Changing a minibinder against a putative Hahella exonuclease

The target is a putative exonuclease from Hahella, or possibly one domain of it: MDPLFLDTETTNLDDTAEVVEIAVTNRHGTKLLNTLVKPQGPMSAAAQNVHQISELELKGAPSWPITYPRVYKLLYKRPVIIFNADFDVRILRQTCNAWALPPIPFTPLCAMRLYAEFHGQWSEKGQFKYQSQARALEQIGHPAAATSLHRAAYDAQMTSEIIYTMATGIKPLRAA

The starting design is this 68-residue minibinder: MLSEEEKEKIKKKFREAYEEFAKKLPNIKGPEEAEEYIEKIAERFPLSPETRKFFKYYLLPLIFGKND

Co-folded model of the target and the binder:
Amino acid sequence: MDPLFLDTETTNLDDTAEVVEIAVTNRHGTKLLNTLVKPQGPMSAAAQNVHQISELELKGAPSWPITYPRVYKLLYKRPVIIFNADFDVRILRQTCNAWALPPIPFTPLCAMRLYAEFHGQWSEKGQFKYQSQARALEQIGHPAAATSLHRAAYDAQMTSEIIYTMATGIKPLRAA
Amino acid sequence: MLSEEEKEKIKKKFREAYEEFAKKLPNIKGPEEAEEYIEKIAERFPLSPETRKFFKYYLLPLIFGKND
């Protein structure tokens, strides 16, 4: 069963956070889902500064109950690779709970934890040090390392690029 | 003791497990043989949960070309 790659943008980072954008790609970066989601709660200024999604854009977006059947059908019982899986899994659960919808069953794989092992740098705590996605892109020599835009589809594609580089040892943007 | 040598040994173990799997890649005939081989690698190289998922959910589909 081929894995999916997922990323979200959110209203904030805390236990009230909701999805405002969700994207899913295949391992080649093909977009299978890419949509804005209208949240119930307010958008934090910090989150908006990161993803640049305005409240005006979100007014025209579908709510989570409208989007949920598509997400459920796509993710159901699938392996889903997420750069920081614990975060996005929590945000998806919180968003479902805000609408009294069941959580979506899928098998998460955390690319950030996997890449920490691959990169092999130790933290002060004696564990492999997590690298941000931007640092991982830089460390593998990906030209997107200079990009600061944080949108869900692009970040899902970058996760697939990091994983591909790990699997093959081949830098995807350099001719052999 | 959690020395620099211990840290390098763990990092090398991850790479060795991956290289061992990749060496067998041309000879693996199907999903059943592939899963059996992952278990054999796990006996020789104590794999983290994330590394086991990587082999099963990313590498196997890449090798066998099954895209659902």

Every structure and outcome here is a computer prediction, and none has been tested in the laboratory.

Round 1 tries K53E+Y58F in the binder's third helix. K53 hydrogen-bonds to the backbone of target P108 and rests against L109, while Y58 lies against target F5, I81, I163 and A167. The pair is predicted to destabilize the complex greatly, so the starting design remains the running best. The variant cannot be placed reliably on the target. Reversing a charge or removing a hydroxyl could be responsible, and this round cannot tell them apart.

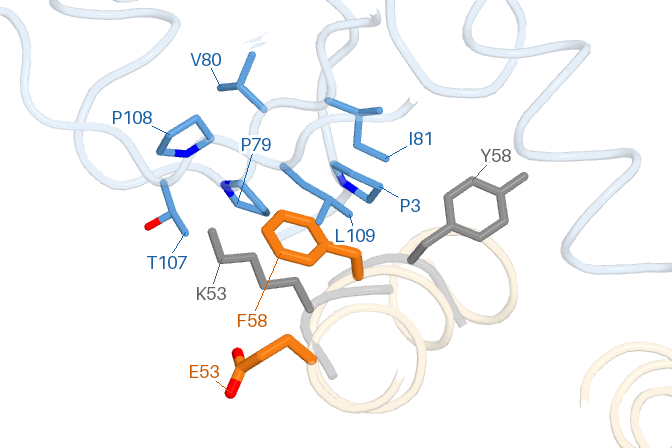
K53E+Y58F near target P79, I81, P108 and L109, with old side chains in gray, new ones in orange and target residues in blue. Throughout, dashed lines are the polar contacts of just the one model drawn; the description keeps to bonds found in a majority of the models.

Round 2 makes F14R+D68E. F14, in the binder's first helix, touches target F118, and the terminal D68 has no lasting contact. The computed effect is neutral, and neither mutation is kept. R14 lies along target E117 and F118 and hydrogen-bonds to their backbones, while E68 stays free. Binder Y58 gains target R27, but binder Y18 loses its hold on target A167, so gains and losses may cancel.

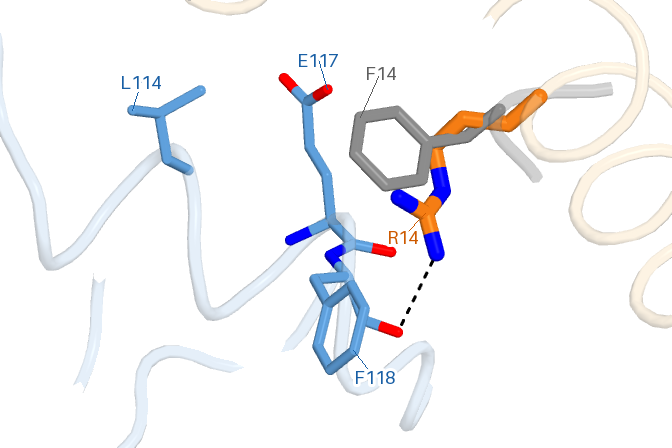
F14R beside target L114, E117 and F118.

In round 3 the mutations are K11R+Y57F. K11, in the first helix, touches target G120, and Y57, in the third, lies against target P79 and T107. Predicted stability is about the same, and the running best stands. R11 hydrogen-bonds to the backbone of G120 and meets target W122 and F128. F57 keeps the tyrosine's partners, which suggests that the hydroxyl matters little.

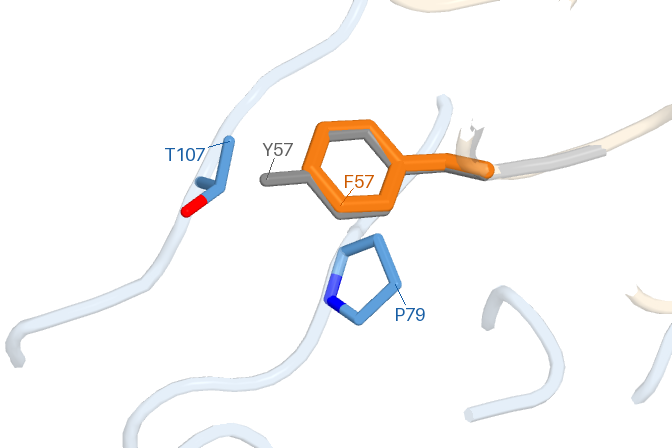
Y57F beside target P79 and T107.

Round 4 tests Y57L alone, replacing the ring that lies against target P79 and T107. This is computed to be unfavorable and is dropped. No dependable binding arrangement emerges. Since phenylalanine was tolerated in round 3, a flat ring probably covers this patch better than a shorter, branched side chain.

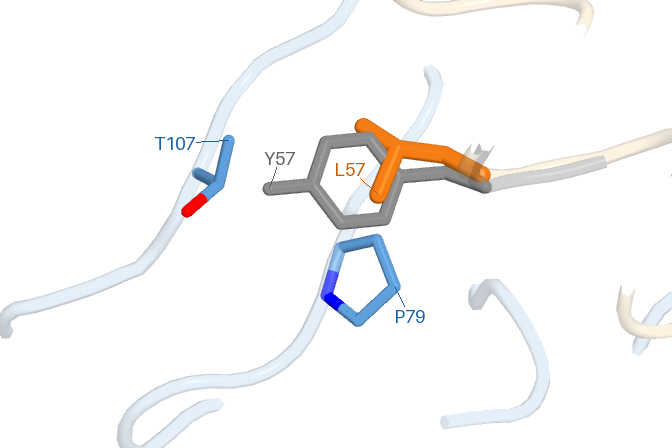
Y57L with target P79 and T107.

Round 5 combines Y58R+N67F. Y58 sits against the nonpolar target residues F5, I81, I163 and A167, and N67, in the binder's tail, hydrogen-bonds to target R27. The pair is predicted to destabilize the complex and is set aside. The variant's position on the target is uncertain. Putting a charge against a greasy surface could be costly, as could removing the amide that bonded to R27.

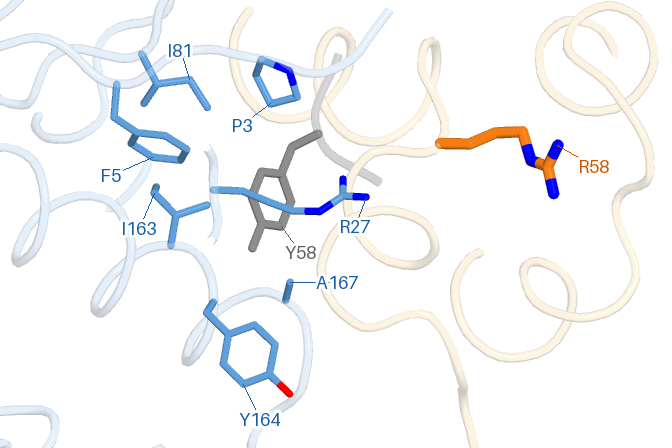
Y58R, overlaid on the earlier design's pose, among target F5, R27, I81, I163 and A167.

Round 6 brings L2T+L59Y. L2, near the binder's N-terminus, only grazes target G126, and L59, in the third helix, touches target A167. The prediction shows no appreciable change, so the starting design continues. T2 finds no regular partner, Y59 still touches A167, and binder Y57 picks up target L109. Position 59 seems to have room for a ring without profiting from it.

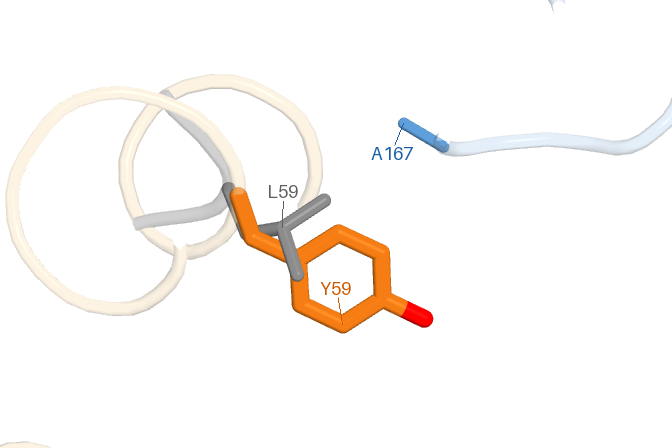
L59Y next to target A167.

Round 7 makes the single mutation F54W. F54, in the third helix, nestles against L114, I163 and A167 on the target's helices. Tryptophan here is computed to be unfavorable and is not kept. The prediction gives no trustworthy placement, but a plausible reason is that the double ring is too large for a recess that fits phenylalanine.

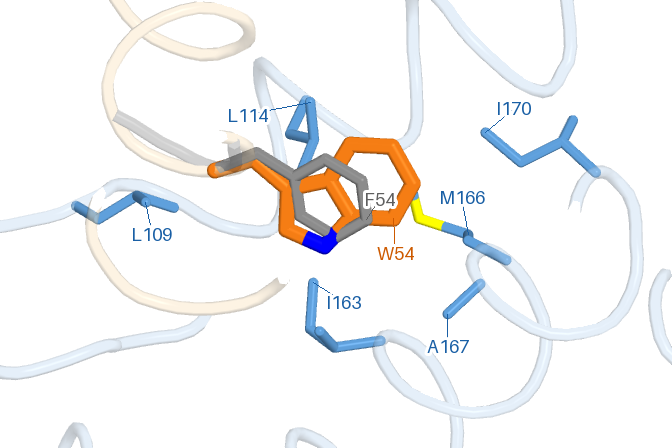
F54W among target L114, I163, M166 and A167.

Round 8 tries L2P, at the leucine that skims target G126. It is computed to be neutral, and the running best is unchanged. P2 only brushes target W122 and G126. As with threonine earlier, little seems to depend on this side chain in the starting design.

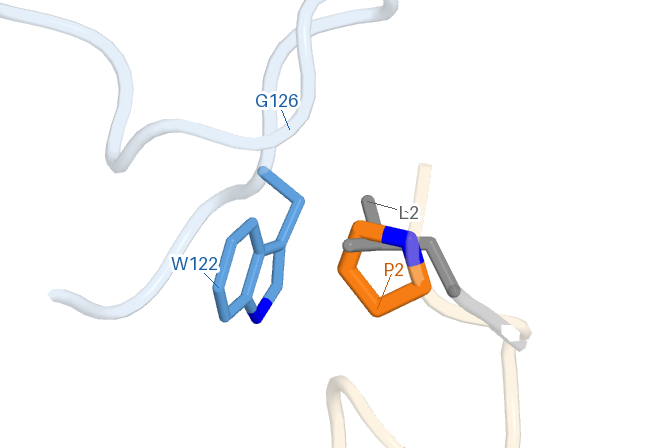
L2P near target W122 and G126.

Round 9 replaces two aromatic residues through F14N+Y58V. F14 touches target F118, and Y58 covers target F5, I81, I163 and A167. Together they are predicted to stabilize the complex, and this variant becomes the running best. N14 has only a faint contact with target F128, while V58 settles against target I163 and Y164. Binder E50 gains a salt bridge to target R113 and a contact with L109, and binder K11 reaches target W122. However, binder Y18 loses target A167, and binder F54 loses target I163. Smaller side chains may let the helices seat differently, though neither mutation can be credited alone.

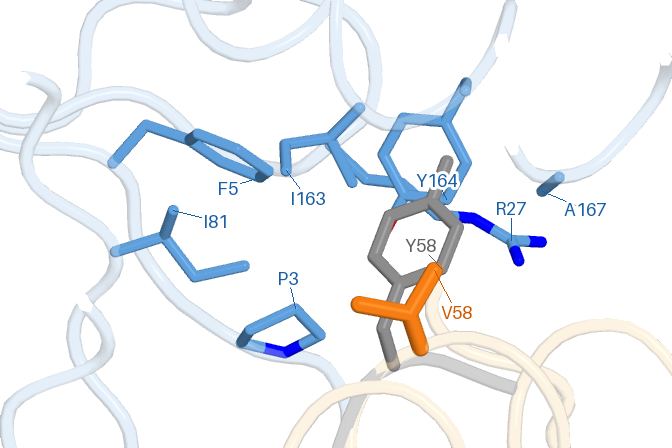
Y58V among target F5, I81, I163, Y164 and A167.

Round 10 adds K11N+D68N. K11 now lies against W122 and F128 in a target loop, and D68 still has no consistent partner. The pair is computed to be strongly favorable and joins the running best. N11 fits against target G120 and W122, hydrogen-bonding to the backbone of the first and also to the second. N68 remains free, and binder E50 loses its hydrogen bond to the backbone of target C110. A short amide can both donate and accept hydrogen bonds with little loss of flexibility, which may suit this loop better than lysine or arginine. A contribution from D68N cannot be excluded.

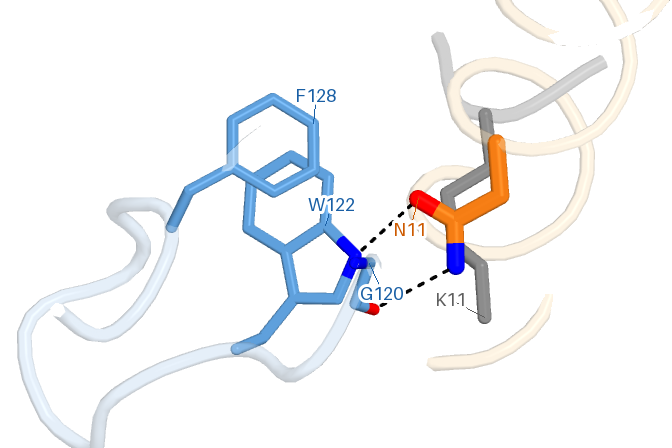
K11N beside target G120, W122 and F128.

Round 11 changes the third helix with E50Y+F54E. E50 lies against target C110, R113 and L114, and F54 against target L114, M166 and A167. A large destabilization of the complex is predicted, and both mutations are discarded. The binder shifts. Y50 touches R113 and hydrogen-bonds to the backbone of C110, while E54 meets target L109 and L114 but leaves M166 and A167. Binder K53 also loses target P108 and L109. A carboxylate in the nonpolar recess is a likely cost, although the tyrosine may share responsibility.

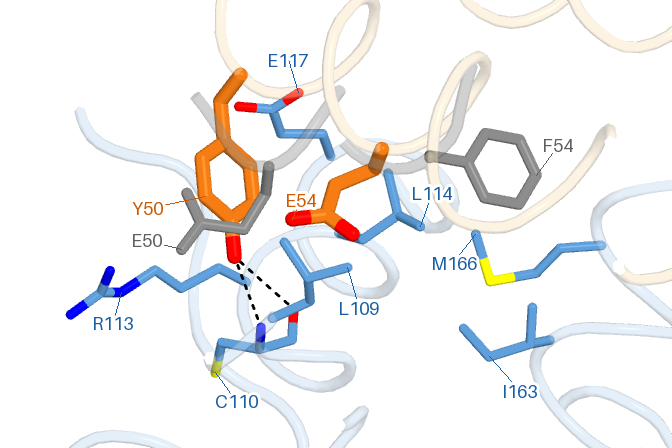
E50Y+F54E with target L109, C110, R113, L114 and M166.

Round 12 tests L2R+N14D. In the running best, L2 rests on target W122, and N14 lightly touches target E117 and F128. The pair is computed to be highly unfavorable and goes no further. R2 hydrogen-bonds to the backbone of target G126 instead of covering W122, and D14 brings a negative charge close to E117. Binder E50 regains its backbone bond to target C110 but stops lying against R113. Charge repulsion and the lost tryptophan contact are both reasonable explanations.

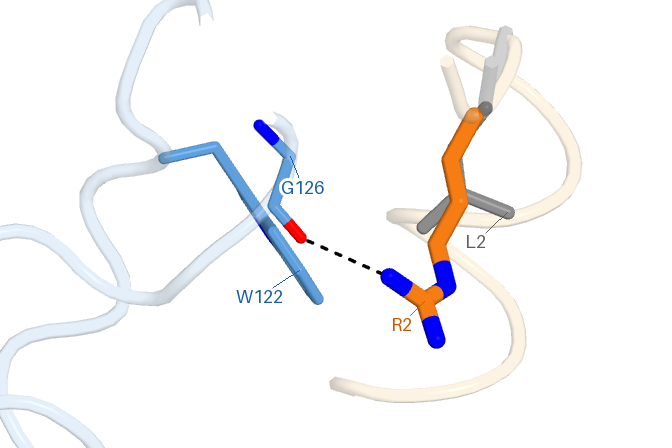
L2R near target W122 and G126.

For round 13 the mutations are K23E+E50Q. K23, in the first helix, has no persistent target contact, and E50 sits against target C110, R113 and L114. These are predicted to destabilize the complex severely, leaving the running best in place. E23 stays out of contact, and Q50 lies against R113 and target E117, away from C110 and L114. Binder K53 loses its bond to target P108, and binder Y57 trades target T107 for L109. Glutamine may give up the attraction to R113 without adding nonpolar contact, though the charge reversal at position 23 could also matter.

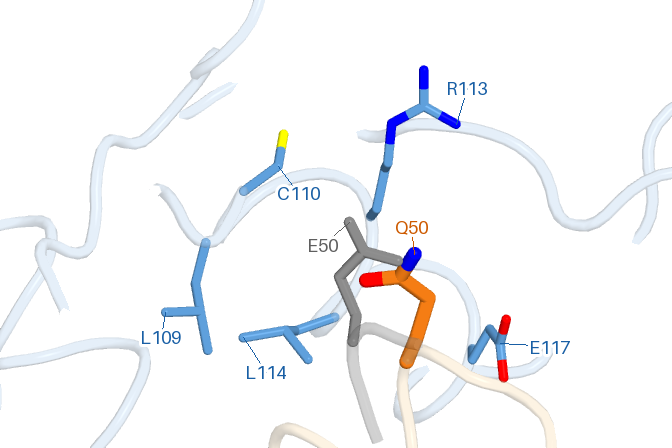
E50Q beside target C110, R113, L114 and E117.

Round 14 pairs V58T+L62F in the third helix. V58 touches target I163 and Y164, and L62 also leans on Y164. The computed result is very unfavorable, so valine and leucine stay. The binder moves, with T58 now against target I81 and F62 spread over target F5, R27, I163 and Y164. The larger ring may push the helix out of place, or threonine's hydroxyl may sit poorly on this nonpolar surface. Broader contact need not mean a better fit.

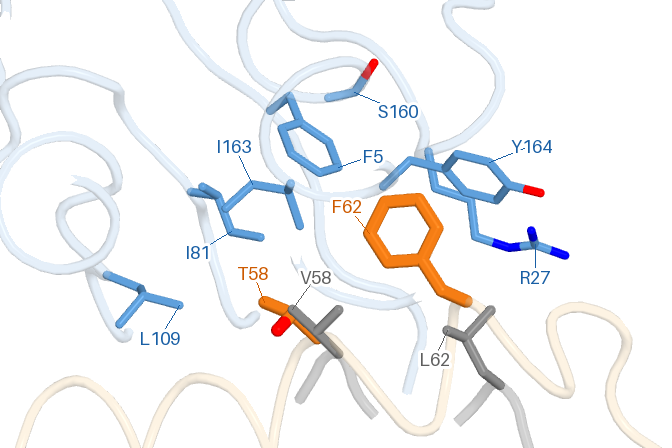
V58T+L62F among target F5, R27, I81, I163 and Y164.

Round 15 introduces I10A+F54Y. I10, in the first helix, lies against target W122 and F128, and F54 against target L114, M166 and A167. This combination is predicted to destabilize the complex and is not carried forward. A10 keeps W122 but no longer reaches F128. Y54 touches L114, M166 and target I163, and hydrogen-bonds to the backbones of I163 and A167. Those bonds may not repay the cost of burying a hydroxyl, or the trimmed isoleucine may account for the loss.

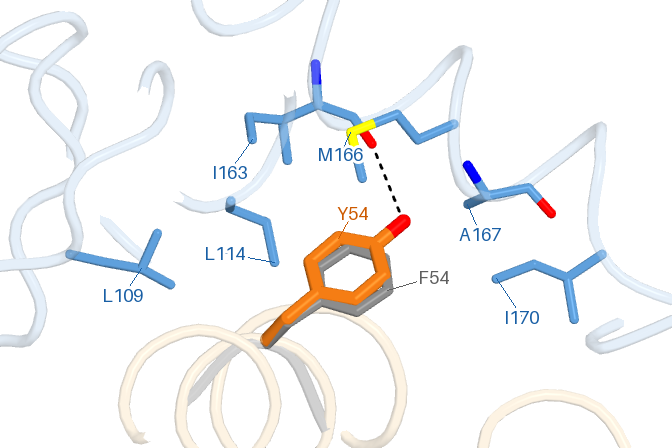
F54Y among target L114, I163, M166 and A167.

Round 16 makes E50I alone, where the glutamate lies against target C110, R113 and L114. It is predicted to stabilize the complex and becomes the running best. I50 keeps those partners as the binder shifts. In the first helix, Y18 moves from target I170 to M166, and A22 and L25 reach target T168. Binder K53 loses its bond to target P108, and binder Y57 loses target P79. Isoleucine probably complements the nonpolar parts of C110, L114 and the R113 stalk, whereas tyrosine and glutamine, each tried with another mutation, did not stay against L114.

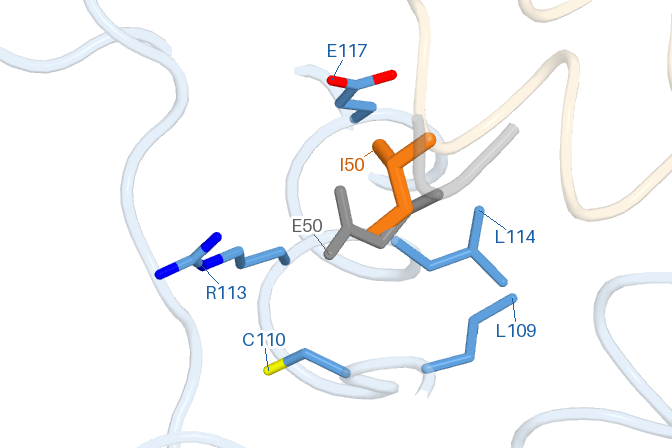
E50I beside target L109, C110, R113 and L114.

The best design overall carries K11N+F14N+E50I+Y58V+D68N. It is computed to be far more favorable than the start, with a confidently predicted interface, and has this sequence: MLSEEEKEKINKKNREAYEEFAKKLPNIKGPEEAEEYIEKIAERFPLSPITRKFFKYVLLPLIFGKNN

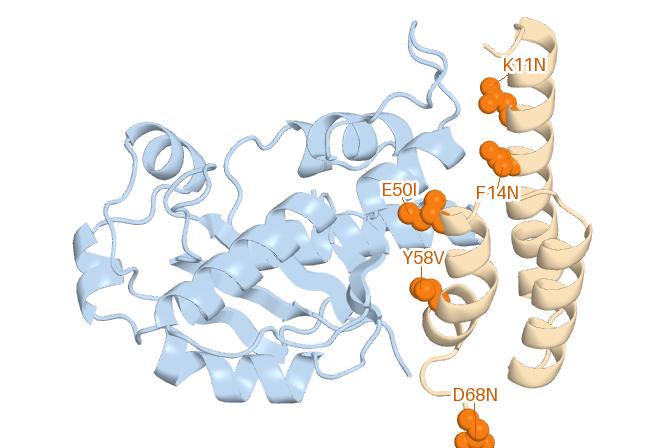
The whole final complex, with the target in pale blue, the binder in pale orange and side chains that differ from the start as orange spheres.

For this target, the predictions favor a third helix with a nonpolar face of moderately sized side chains. Isoleucine at binder position 50 suits target C110, R113 and L114, and phenylalanine at 54 fills the recess formed by target L109, L114, I163, M166 and A167. Valine at 58 and leucine at 62 finish against target P3, with L62 also reaching F5 and Y164. Beside this face, binder S48 and T51 hydrogen-bond to target E117, and the backbone of binder L62 and I63 bonds to target R27.

On the first helix, the predictions favor asparagine at 11 for the target's G120 and W122, with binder L2, K7 and I10 also covering that tryptophan. Binder Y18, A22 and L25 extend the interface across target F118, M166 and T168.

The clearest things to avoid are tryptophan at binder position 54 and, at least in the starting pose, leucine in place of the ring at 57. Evidence from paired mutations also argues against polar groups at 54 or 58, a bulky ring at 62, a shortened side chain at 10, and a negative charge at 14 next to target E117.